Researcher: The target is the anti-sigma regulatory factor (Ser/Thr protein kinase) from Streptosporangium.

Target sequence: MYEATIPARPEMVETVQNWARNLALAAHLNLADAVQQVAAALTEDAVRRNQPTATVTVQMTLWETGLRLEVRDPGENDQVESEGVAVVSRLARAFGTSKNRSGHLAWAEIGTEPDTH

Starting minibinder sequence: SNKRVRYRIRIRKINNRLYVDSDDGEPPLDDGRREYLTVELDGYRIFLKKKKYEAYERAKDGDILEIELDVEEDEDGFIVSARPALPVKIVDQ

In silico complex, binder last:
Amino acid sequence: MYEATIPARPEMVETVQNWARNLALAAHLNLADAVQQVAAALTEDAVRRNQPTATVTVQMTLWETGLRLEVRDPGENDQVESEGVAVVSRLARAFGTSKNRSGHLAWAEIGTEPDTH
Amino acid sequence: SNKRVRYRIRIRKINNRLYVDSDDGEPPLDDGRREYLTVELDGYRIFLKKKKYEAYERAKDGDILEIELDVEEDEDGFIVSARPALPVKIVDQ
Repeated sequence: MYEATIPARPEMVETVQNWARNLALAAHLNLADAVQQVAAALTEDAVRRNQPTATVTVQMTLWETGLRLEVRDPGENDQVESEGVAVVSRLARAFGTSKNRSGHLAWAEIGTEPDTH
Repeated sequence: SNKRVRYRIRIRKINNRLYVDSDDGEPPLDDGRREYLTVELDGYRIFLKKKKYEAYERAKDGDILEIELDVEEDEDGFIVSARPALPVKIVDQ
């Protein structure tokens, strides 16, 4: 598992997407473009939910059959729509969000085949 | 930990817009024009691809869909995975 923490600032999106792409290139070359786009979309939404002083945590887990991205933030504005869903839904085989009293989580799984169910 | 959960949701299907019906005074989760169905569950959301299940083509306005999910929760109480365990189906009524 790999982790990056960044402030909730728009300029940090490029840093996160490049970081995620580089990890994918090392393990799943054919997923790198998808990973870059999904990481950007999820991080942009997290930035939009928060003040710039908030911390966004991005985690990436590499599997034999693909990879998983998780983006966690405090969810300071829970009225903000998730605008990245269209991008993520085309590129991920599974995608969801969760929130509780501790914050907000968005997750996506990217692999070579869609779930058959 | 993993668990299997089952949900029944009412849908609206109007002018080729498919979306989950909302309670009185609540806005719908999306405008029904997206490639996915947005489903709000117990503290989490999932986005089900509209082209994946035959039930979406057959569904009529006001139908109830049954969604059975494999759900995983982490130690912090976040739902970190939720995916259909069976094809989405229409409840016969």

Modeller: All structures and binding effects here are computed predictions, with none measured experimentally.

Researcher: What do the binder replacements F78Q and I79R do together?

Modeller: The design ranks level with the start, which remains the parent. Loop residue F78 lies against target S98, N100, G103, H104 and L105, whereas glutamine keeps only N100 and L105. Position 79 still hydrogen-bonds to target S98 through its backbone. Binder D74 and D76 lose their links to target R72 and N100, at no apparent net cost.

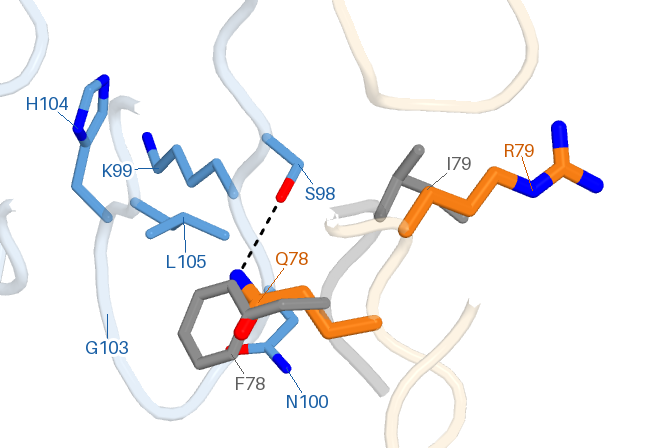
F78Q and I79R near target S98, N100 and L105, with old side chains gray, new ones orange and target residues blue. Dashes in these pictures mark polar contacts in a single prediction; only those that persist from model to model count as bonds in the text.

Researcher: And F78Y alone?

Modeller: It is predicted to be tolerated, and the parent stays. Tyrosine packs only against target N100. Binder D74 loses its salt bridge to target R72, while binder R34 gains one to target E81. The broad contact of F78 seems dispensable.

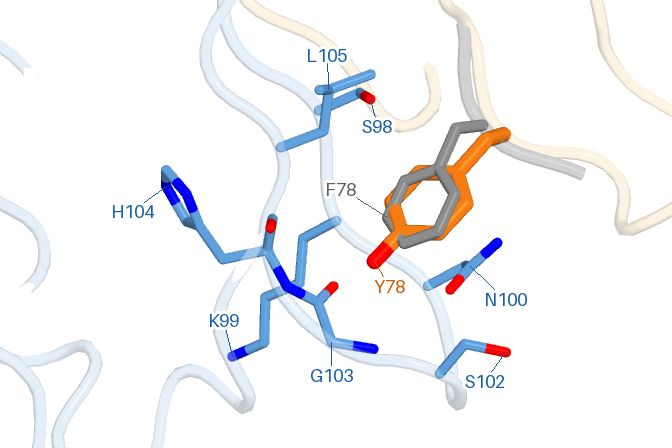
F78Y beside target S98, N100, H104 and L105.

Researcher: What about F47A with Y53S?

Modeller: That scores far below the parent. F47, on binder strand 4, covers target V85, F95 and G96, while loop residue Y53 rests against target H117 and hydrogen-bonds to its backbone. The variant has no reliable pose. Losing aromatic packing is a plausible cause, but the two effects cannot be separated.

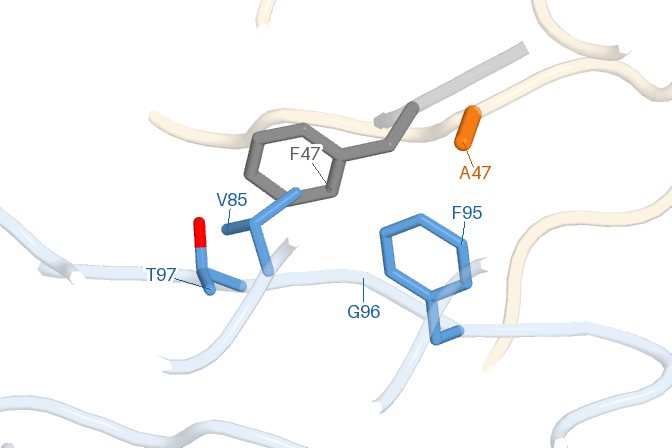
F47A with target V85, F95, G96 and T97.

Researcher: How does Y36A with P84K fare?

Modeller: It ranks worse. Y36, on binder strand 3, packs against target helix residue V85, but alanine only grazes target S89. On strand 6, K84 loses proline's faint contact with target H117. Binder K52 and Y53 also lose contacts with H117, although binder G77 gains a backbone hydrogen bond to target N100. Either replacement could be responsible.

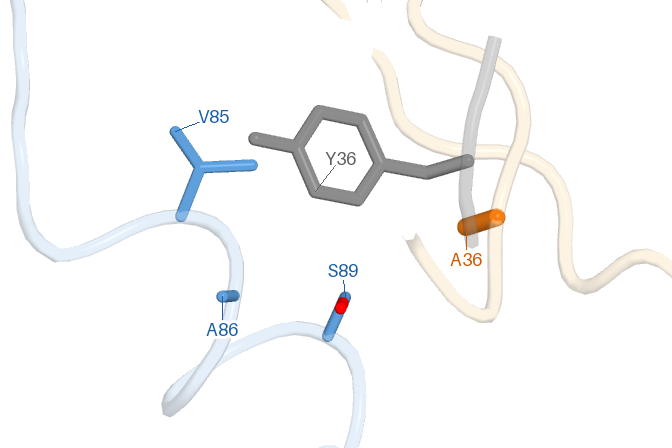
Y36A facing target V85, A86 and S89.

Researcher: What happens with Y36L?

Modeller: A weaker binder is expected. Its placement is uncertain, so I can only infer that leucine, though hydrophobic, lacks the reach or flat surface tyrosine offers target V85.

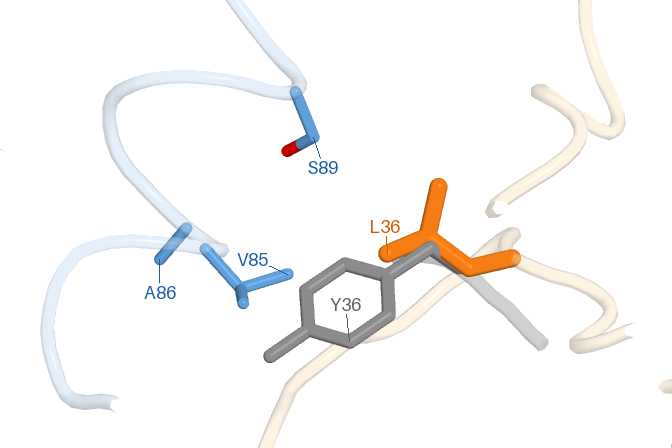
Y36L next to target V85, A86 and S89.

Researcher: And Y44R, on strand 4?

Modeller: The replacement is predicted to be damaging. Y44 leans on target S98, and no dependable pose shows where arginine goes. Its positive charge may be unwelcome near target K99.

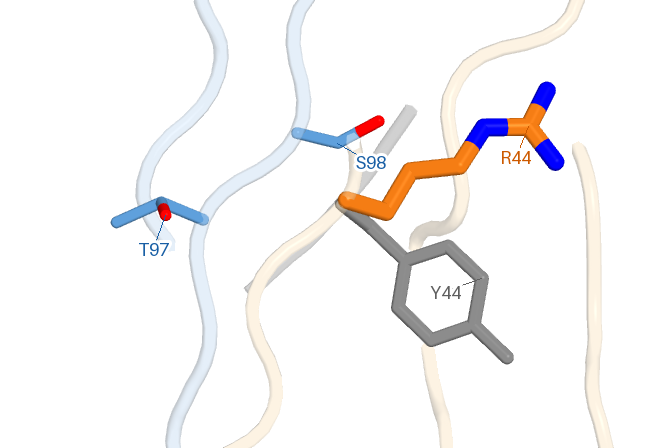
Y44R alongside target T97 and S98.

Researcher: What comes of pairing F47L with R83A?

Modeller: The pair scores below the parent. It removes the ring over target V85, F95 and G96, along with a strand 6 salt bridge to target E109. Either loss could matter, and the new arrangement is too uncertain to interpret.

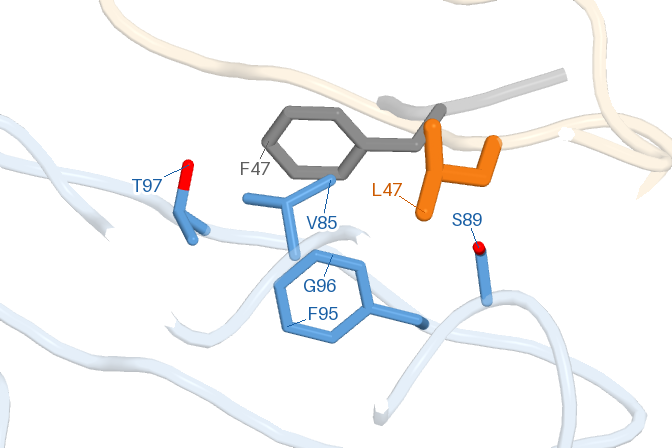
F47L near target V85, S89, F95 and G96.

Researcher: And F47D by itself?

Modeller: It ranks far worse, with no trustworthy pose. This time the effect belongs to position 47 alone. Aspartate would put a charge on the nonpolar patch around target V85 and F95, where shedding water is probably costly.

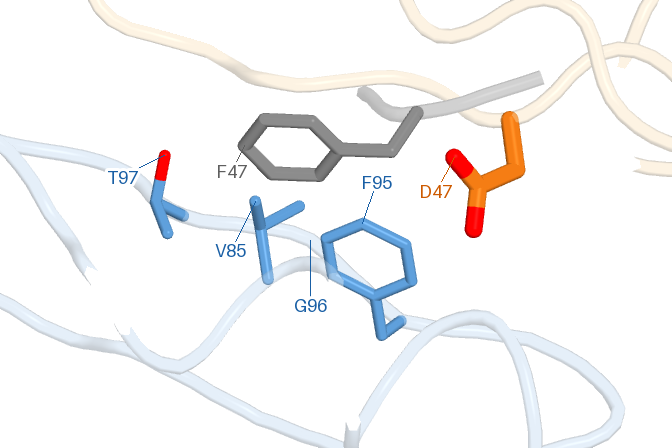
F47D with target V85, F95, G96 and T97.

Researcher: What does E35L do?

Modeller: The design is expected to be a weaker binder. E35 sits in a binder loop and only brushes target R90, and the variant cannot be placed with confidence. A loose charge attraction may be lost, but the contacts do not settle it.

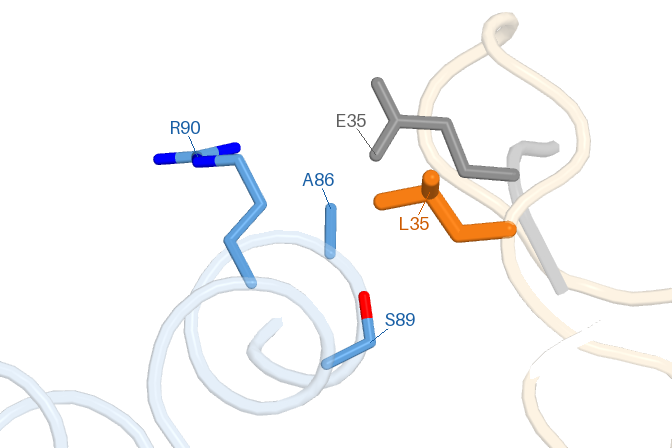
E35L laid onto the parent's pose, near target A86, S89 and R90.

Researcher: How about I46W?

Modeller: That ranks worse than the parent. I46, on strand 4, makes only marginal contact with target F95 and G96. Bulky tryptophan might disturb how this strand meets the target, though there is no reliable pose to confirm that.

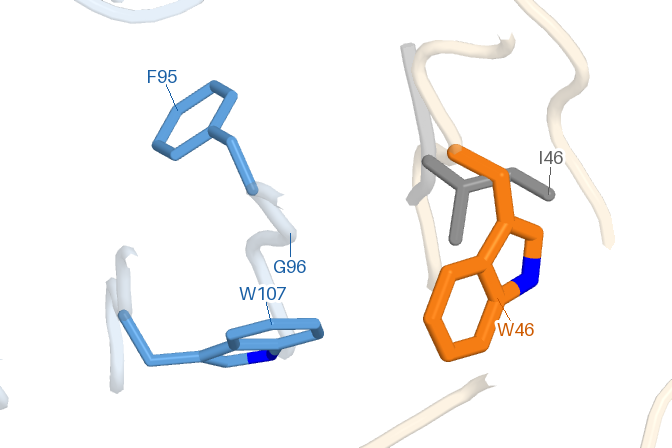
I46W beside target F95, G96 and W107.

Researcher: What happens with Y44D?

Modeller: It scores about the same and is not carried forward. Aspartate keeps the packing against target S98 and adds hydrogen bonds to S98 and the backbone of target K99. Position 44 apparently needs no ring, so arginine's trouble may be its charge or length.

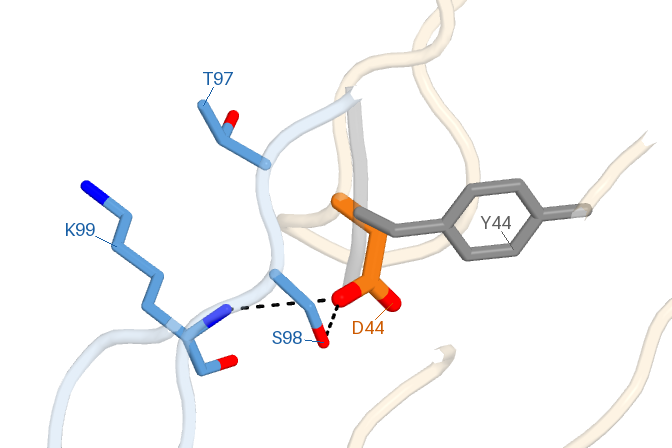
Y44D alongside target T97, S98 and K99.

Researcher: And V80R, on strand 6?

Modeller: This is predicted to be advantageous, and the design becomes the parent. Arginine gives up valine's packing against target L105, keeps the backbone hydrogen bond to target R68, and forms a salt bridge with target E70. That pairing seems to outweigh repulsion from nearby target R68 and R72.

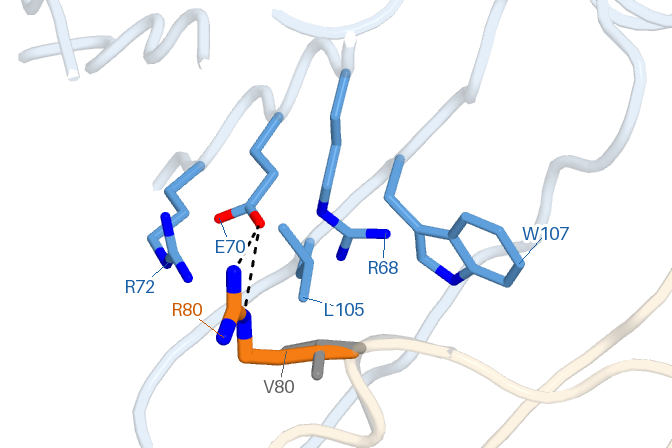
V80R among target R68, E70, R72 and L105.

Researcher: From there, what does R80L do?

Modeller: It scores below the new parent. The backbone bond to target R68 survives, but leucine cannot pair with target E70, which suggests that charge matters more here than hydrophobic bulk.

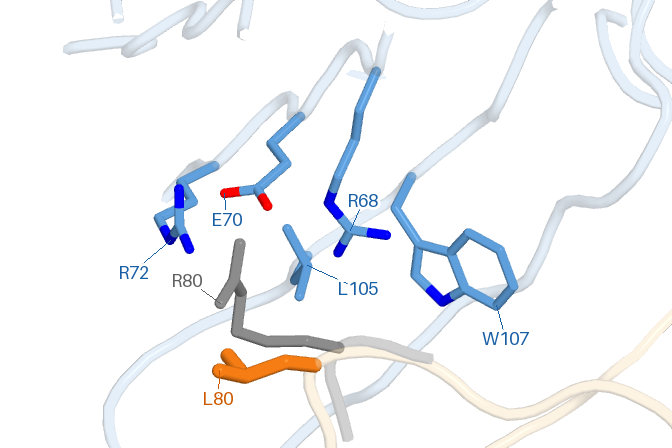
R80L near target R68, E70, R72 and L105.

Researcher: What about P84V with L86S?

Modeller: The design ranks better, so both replacements join R80 in the parent. Position 84 on strand 6 and position 86 in the following loop only skim target H117, before and after. The contacts do not explain the gain.

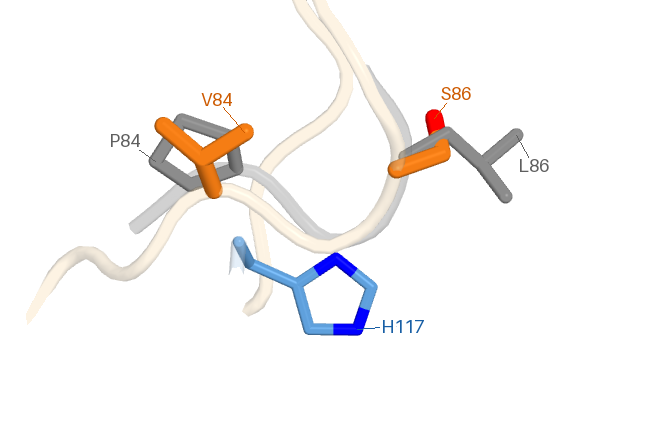
P84V and L86S beside target H117.

Researcher: How does R80V fare in this parent?

Modeller: It is expected to be a much weaker binder. Valine regains target L105 but loses the bridge to target E70, and binder F78 loses contact with target K99. This again points to the value of the charge pair.

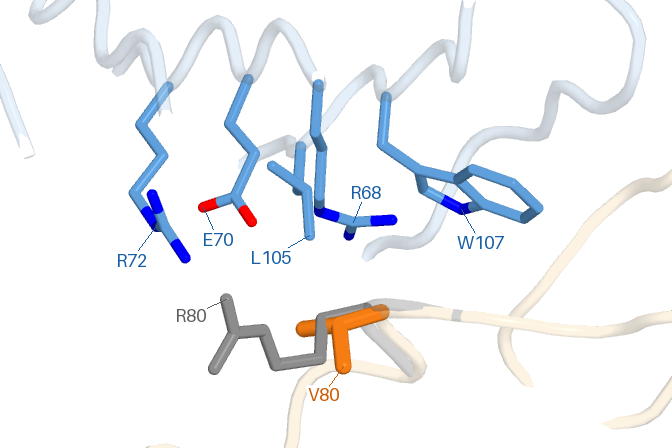
R80V with target R68, E70, R72 and L105.

Researcher: And V84P?

Modeller: The ranking is essentially unchanged, and the parent keeps V84. Either residue scarcely reaches target H117, though with proline binder R83 is no longer close to target R93. Since S86 is still present, L86S probably accounts for the earlier gain.

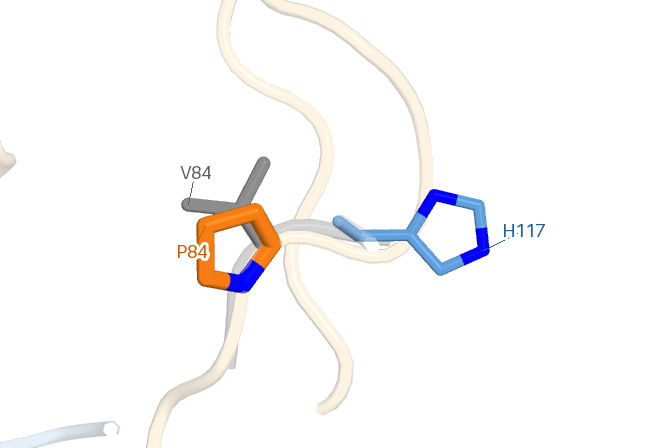
V84P next to target H117.

Researcher: What does R83K do?

Modeller: It scores above the parent and is carried forward. Lysine keeps the salt bridge to target E109, packs against target A94 and E109, and avoids arginine's close approach to positive target R93. Binder P87 also settles against target H117. Less repulsion and a closer fit may both contribute.

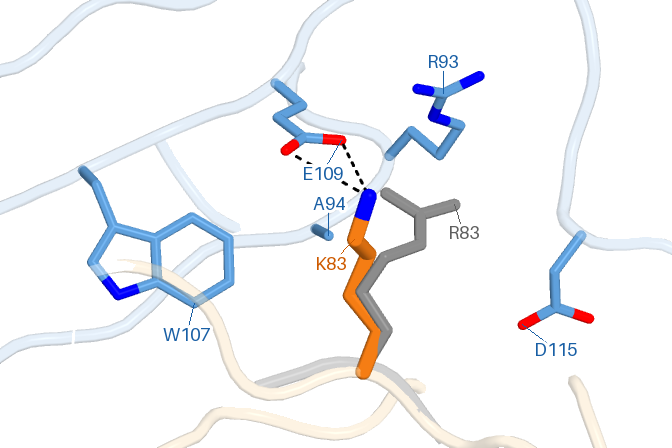
R83K among target R93, A94, W107 and E109.

Researcher: Which design is best overall?

Modeller: The one carrying V80R, R83K, P84V and L86S. It ranks far better than the start, and its interface is confidently predicted.

Final sequence: SNKRVRYRIRIRKINNRLYVDSDDGEPPLDDGRREYLTVELDGYRIFLKKKKYEAYERAKDGDILEIELDVEEDEDGFIRSAKVASPVKIVDQ

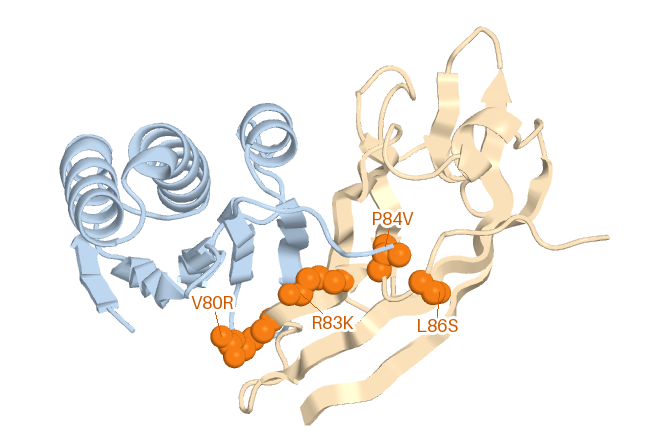
The whole final complex, with the target pale blue, the binder pale orange and side chains that differ from the start as orange spheres.

Researcher: So what does this target want from a binder?

Modeller: The predictions favor backbone pairing, from binder G43 and R45 to target K99 and T97, supported by aromatic side chains: binder F47 over target V85, F95 and G96, and binder Y36 against target V85 and S89. They also favor positive residues that reach the target's acids, with arginine at binder 80 for E70 and lysine at binder 83 for E109. Serine at binder 86 appears helpful for unclear reasons.

On the binder, 78 tolerates glutamine or tyrosine in the designs tried, 44 accepts aspartate, and 84 takes proline or valine. The predictions argue against aspartate at 47, smaller side chains at 36 or 47, arginine at 44, tryptophan at 46, leucine at 35, and valine or leucine at 80.